# A Helical Minibinder Against a DeoR Family Regulator

The starting design is a 69-residue minibinder that lays two helices against a DeoR family transcriptional regulator from Klebsiella pneumoniae. Every structure and binding effect described here is a computational prediction rather than a measurement.

Target sequence: MQSEEKQAIGALAASHIAKNSCIYLDAGTTTLALARAILDRNDLQVVTNDFEITQLLIDASQCGVIHTGGTLCRENRSCVGESAARTLRHLAIDTAFISASGWDSRGIFTPDENKVTVKETVSQVSARSILLCDSSKYNQVATFMALPLTRFTTIITDRHLSDAAASHIARHACEVLRAG

Starting binder sequence: MTEQERRQAMAARARQMIAEHKAYVDEERRILEDNGNPSDDEVDELAELEAGFVRSVANLLAYIAELEA

Predicted starting complex, target first:
């Protein structure tokens, strides 16, 4: 089931996808909401490490789909690690939509070191990166910082992010859009 | 690397993240205190950062306890 916040983030993120582009959808429920918002597109190549996104796009879309493969992260129903990263290094991605377990003005955080490798690699092979992360994760960190916020051109979050937080992020990192 | 060594390394990394997060919040507090006339938004922002730090430390300490059990 998809919260109103994630649905709004997904809808706004979909408007940032150029025609005939290659995009990366990171594993996560917020990026799944983006996947639901692009099902009527027939002009996209989608790269993902997520199994639920892959299944949705197979069942309900005309998108081209590349799954990275890699070591199974059963908890997240996705693949991670160096094998997934090696697949990504052979690709050129126009826009990466990256998720996180936590974020603040410094960067994005995850409890899983194997996710760091994938997020770093996809950022490196993508022309631009956009963070999709709901506001309930703001000011939360985990064991690993995966990427500095300066790696993103845009952050799309929900309307519950405070004005103070949005202003702070805009001064120190990048544009923040509050969907909904 | 043995399982014990791996757990110890992960616990050390988690402690390092706590220290880095504390340093970040301490620096943001110092910047606000050096501003002789901070806005209400700036004060609220520091309060949000400090609340986030408390939550994150609690989560990381619980993780460390699991690793060291």

Much of the site is a target loop running from Y138 to T143. On binder helix 1, M10, R13 and M17 gather around target F144, in the strand just beyond it. Binder H21 rests on target V141, and binder Y24 meets a second target loop at S105 and R106.

On helix 2, binder E48 and S56 hydrogen-bond to the first loop, and binder L60 covers target A142. Binder E45 faces a target helix carrying A164, H168 and R171.

Each round makes a swap in the incumbent, the best design so far, and is judged against it.

## Round 1: A14T

When you put A14T into the binder, predicted affinity for the target rises sharply. Alanine at this helix 1 position only grazes target T143, whereas threonine hydrogen-bonds to it. Elsewhere, binder H21 gains a hydrogen bond to target R106, and binder D41 settles against target A164. A small hydroxyl-bearing side chain seems well matched to its polar neighbour. This variant becomes the incumbent.

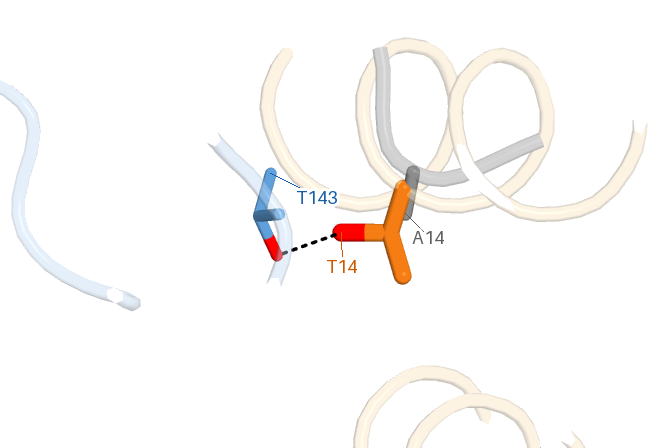
A14T beside target T143, with the old side chain in gray, the new one in orange and the target in blue. Here and below, any dashes link polar atoms that lie close in one sampled model; the text follows the consensus of the predictions, so the two can differ.

## Round 2: Y24Q

As for Y24Q, the binder is predicted to end up binding far worse. The helix 1 tyrosine hydrogen-bonds to target S105 and lies against target R106; with glutamine, the binder cannot be placed reliably. Glutamine can still form hydrogen bonds, so the likelier loss is the aromatic ring, a good partner for arginine. Y24 stays.

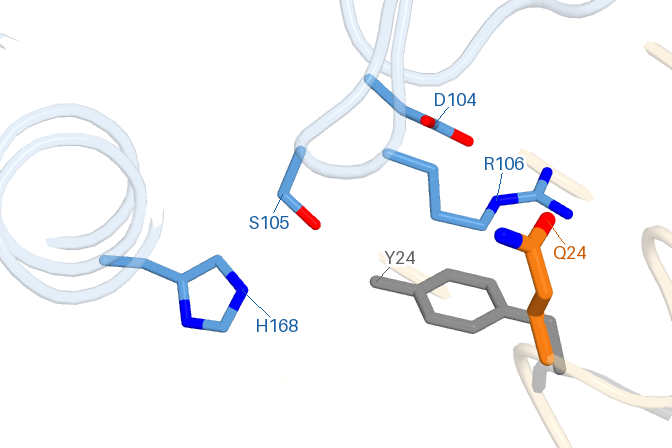
Y24Q laid onto the earlier design's pose, near target D104, S105, R106 and H168.

## Round 3: Y24D

Set against the incumbent, Y24D is predicted to underperform it by a wide margin. No dependable pose emerges. Aspartate could in principle pair with target R106, but it is short, costly to strip of water and lacks the broad face that tyrosine offers. The swap is dropped.

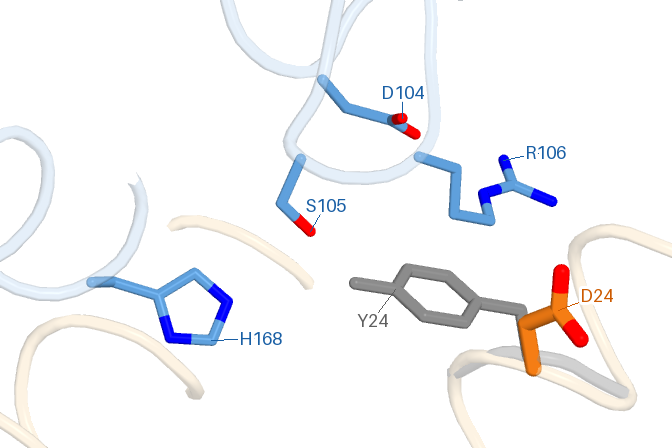
Y24D superimposed on the earlier design's pose, with target D104, S105, R106 and H168.

## Round 4: M17I

The modelled interface after M17I is plausibly much less stable. From helix 1, methionine touches target F109, T143 and F144, while the isoleucine variant has no trustworthy placement. Both residues are hydrophobic, which points to shape: a flexible, unbranched chain may reach along aromatic rings where a shorter, β-branched one cannot. The incumbent keeps M17.

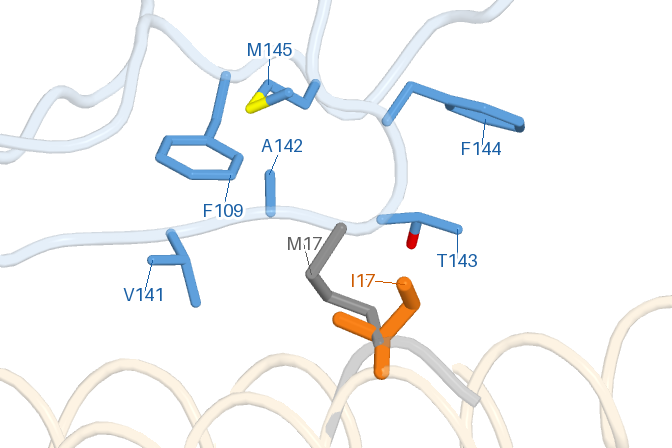
M17I among target F109, V141, A142, T143, F144 and M145.

## Round 5: D44Q

In this binder, D44Q boosts predicted binding. Aspartate on helix 2 scarcely reaches target A164, whereas glutamine packs against it. A longer, neutral side chain probably suits that methyl group better than a carboxylate does. Neighbouring binder E45 also changes partners, gaining a hydrogen bond to target Y138 and giving up its contact with target A164 and its salt bridge to target R171. D44Q joins A14T in the incumbent.

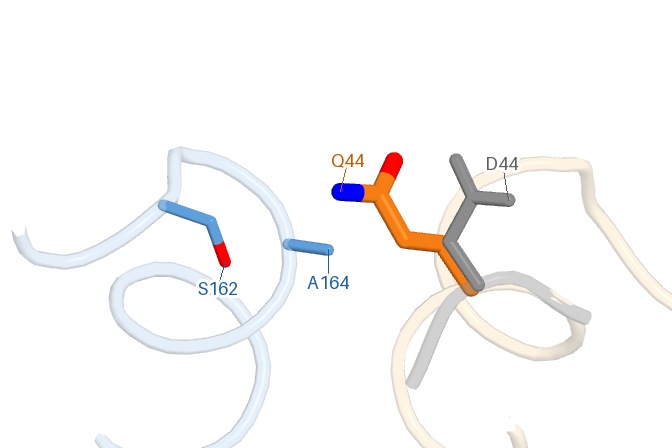
D44Q next to target S162 and A164.

## Round 6: E45A

When you put E45A into the binder, computed affinity rises. The glutamate hydrogen-bonds to target Y138 and leans on target H168, while alanine only brushes target A164 and H168. The contacts do not explain the gain. Alanine's strong helix preference may help, as may removing a charge from the interface. The incumbent now carries A14T, D44Q and E45A.

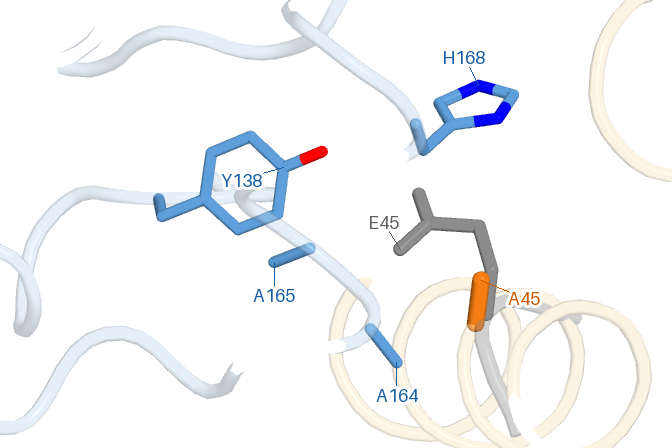
E45A facing target Y138, A164, A165 and H168.

## Round 7: Y24E

With Y24E, the binder is expected to bind far worse. Glutamate reaches farther than aspartate, yet the complex again has no convincing arrangement. Negative charge near target R106 apparently cannot replace the packing of a ring, and nearby target D104 might repel it. The incumbent stands.

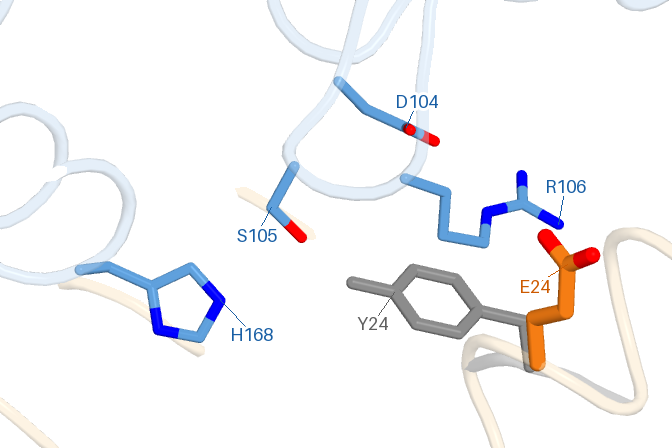
Y24E overlaid on the earlier design's pose, beside target D104, S105, R106 and H168.

## Round 8: L49Y

Compared with the incumbent, L49Y falls far behind in predicted binding. Leucine on helix 2 makes only glancing contact with target N139. Tyrosine presses on target D104 and hydrogen-bonds to both it and target R106, while binder M17 and H21 gain packing on target V141 and R106, respectively. These added contacts leave the decline unexplained, though crowding or the burial of charged groups could outweigh them. L49 is retained.

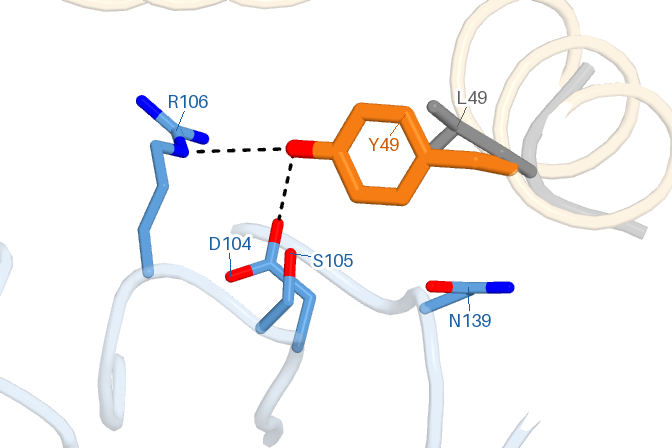
L49Y with target D104, S105, R106 and N139.

## Round 9: G52H

After G52H, the computed interface is plausibly far less stable. Glycine on helix 2 skims target N139 and Q140. Histidine packs against N139, but the hydrogen bonds from the binder's E48 backbone to target N139 and from binder S56 to the target's V141 backbone disappear. The added bulk probably holds the helix away from the loop. Glycine stays.

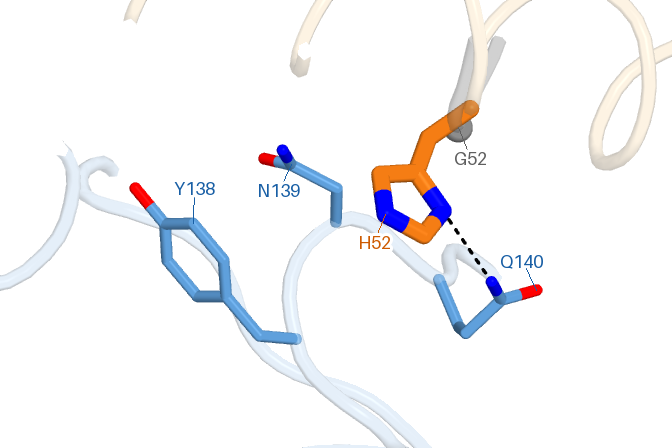
G52H opposite target Y138, N139 and Q140.

## Round 10: Y24F

In this binder, Y24F does not appreciably alter predicted binding. Phenylalanine keeps the packing against target R106 and gives up the hydrogen bond to target S105. Since only the hydroxyl is removed, the ring appears to supply most of this position's value. The incumbent keeps its tyrosine.

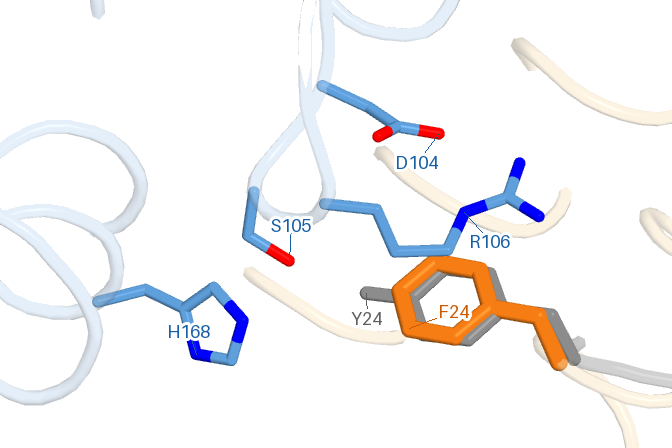
Y24F near target D104, S105, R106 and H168.

## Round 11: R55Y

When you put R55Y into the binder, predicted affinity holds. Arginine on helix 2 is at the limit of contact with target Y138 and Q140. Tyrosine rests on Q140, but binder S56 loses its hydrogen bond to the backbone of target N139. Gain and loss may roughly cancel, and the swap is not carried forward.

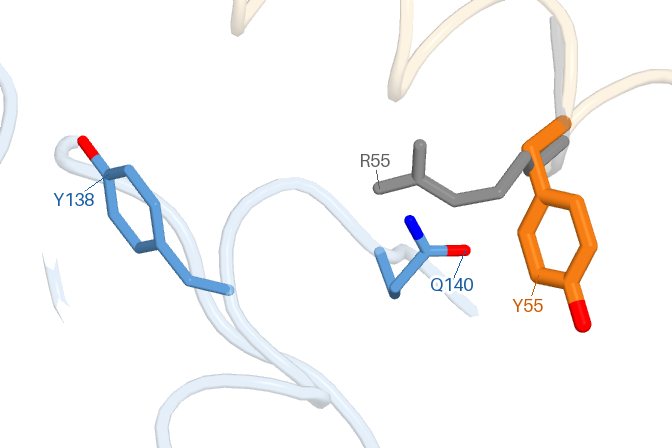
R55Y alongside target Y138 and Q140.

## Round 12: Y24W

As for Y24W, the binder is predicted to bind about as well as before. Tryptophan spreads across target D104 and R106, with no hydrogen bond to target S105, and binder H21 loses its hydrogen bond to R106. The site seems to accept aromatic rings of different sizes without rewarding the larger one. Y24 remains.

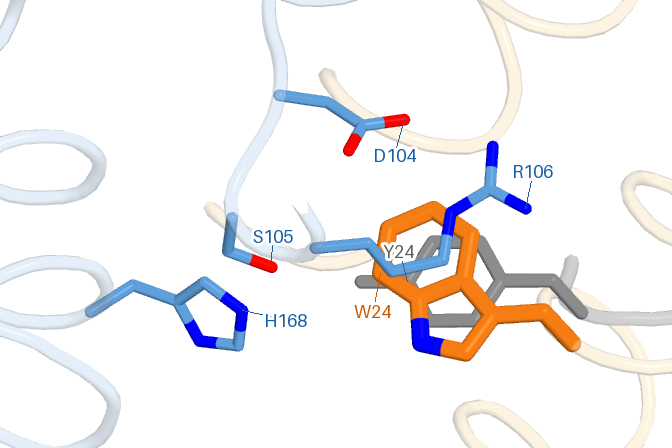
Y24W with target D104, S105, R106 and H168.

## Round 13: S56K

Ranked against the incumbent, S56K is predicted to underperform it heavily. Serine on helix 2 hydrogen-bonds to the target backbone at N139 and V141; with lysine, the binder's position becomes uncertain. A long, charged side chain probably cannot fit where a small hydroxyl meets the loop so closely. The swap is set aside.

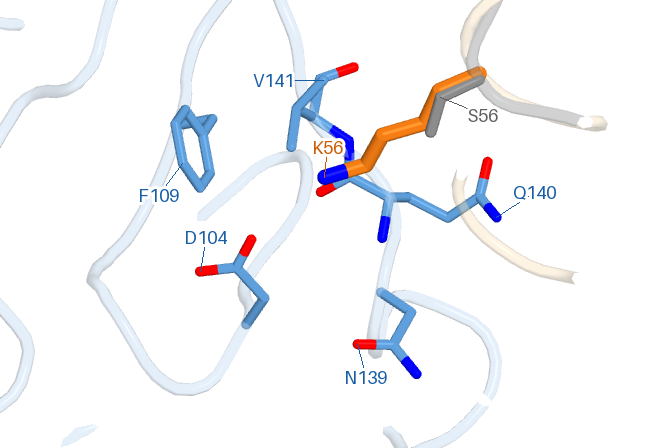
S56K laid onto the earlier design's pose, amid target D104, F109, N139, Q140 and V141.

## Round 14: L60F

The predicted interface after L60F is plausibly much less stable. Leucine on helix 2 covers target A142, and phenylalanine extends to target V141 as well. However, binder T14 and S56 lose their hydrogen bonds to target T143 and the N139 backbone, respectively, and binder M17 comes off target F144. The larger ring may disturb the seating of both helices. L60 is kept.

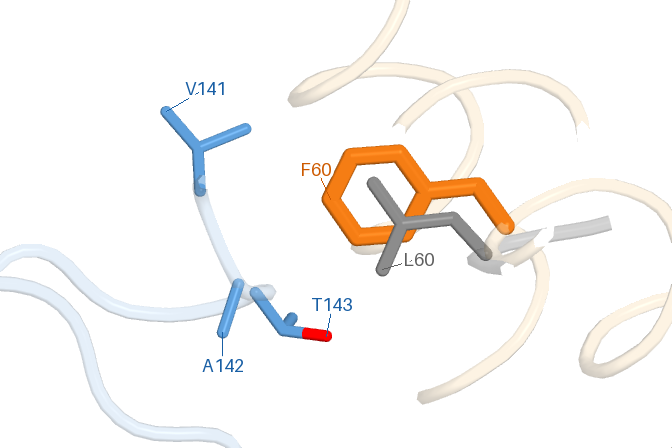
L60F beside target V141, A142 and T143.

## Round 15: E48L

In this binder, E48L greatly reduces predicted binding. The helix 2 glutamate hydrogen-bonds to target S162 and, through its backbone, to target N139. The leucine variant finds no reliable pose. Leucine has the same backbone but no polar tip, so losing the bond to S162 is a reasonable suspect. The incumbent is unchanged.

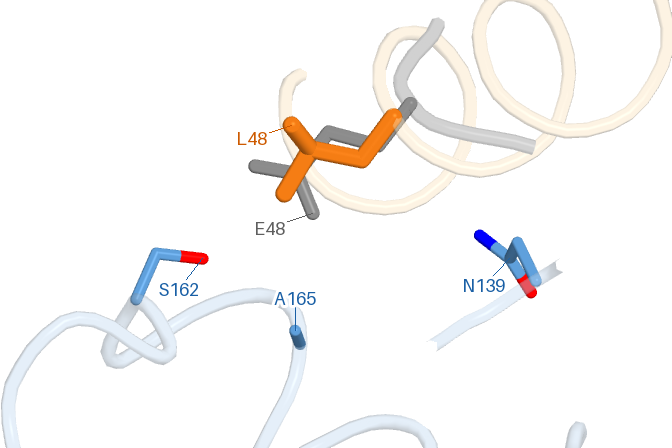
E48L near target N139, S162 and A165.

## A14T, D44Q and E45A together

The best design in the series combines A14T, D44Q and E45A. It is predicted to bind far better than the start, and its interface is modelled with confidence.

Final binder sequence: MTEQERRQAMAARTRQMIAEHKAYVDEERRILEDNGNPSDDEVQALAELEAGFVRSVANLLAYIAELEA

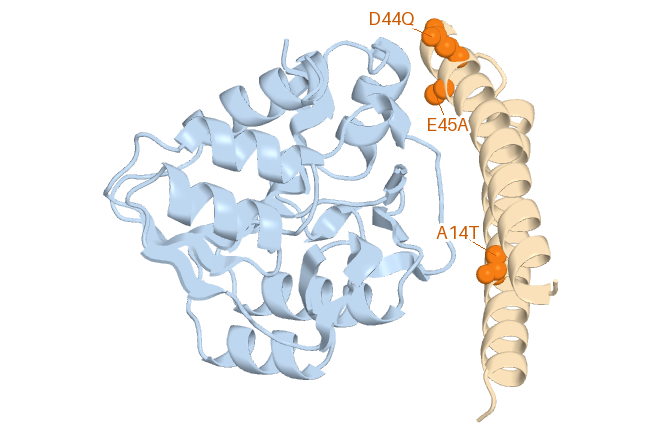
The whole final complex, with the target in pale blue, the binder in pale orange and the side chains changed by A14T, D44Q and E45A as orange spheres.

## What this target wants from a binder

On binder helix 1, the predictions favor threonine at 14 to hydrogen-bond with target T143, and flexible methionine at 17 against target F109 and F144. Position 24 calls for an aromatic ring on target R106, with tyrosine, phenylalanine and tryptophan serving about equally. Binder M10, R13 and H21 also line the interface but are untested.

On helix 2, they favor glutamate at 48 for target S162, and glycine at 52 and serine at 56 for a close approach to the target loop around N139 and V141. Leucine is preferred to the aromatic residues tried at 49 and 60, while 55 accepts arginine or tyrosine. Facing the target helix around A164, neutral glutamine at 44 and alanine at 45 do better than the acids they replace.

The predictions argue against glutamine or an acid at 24, isoleucine at 17, leucine at 48, and added bulk at 49, 52, 56 or 60. At 49, 52 and 60, larger side chains make new local contacts yet lower predicted binding, so a swap is best judged by how the whole binder sits.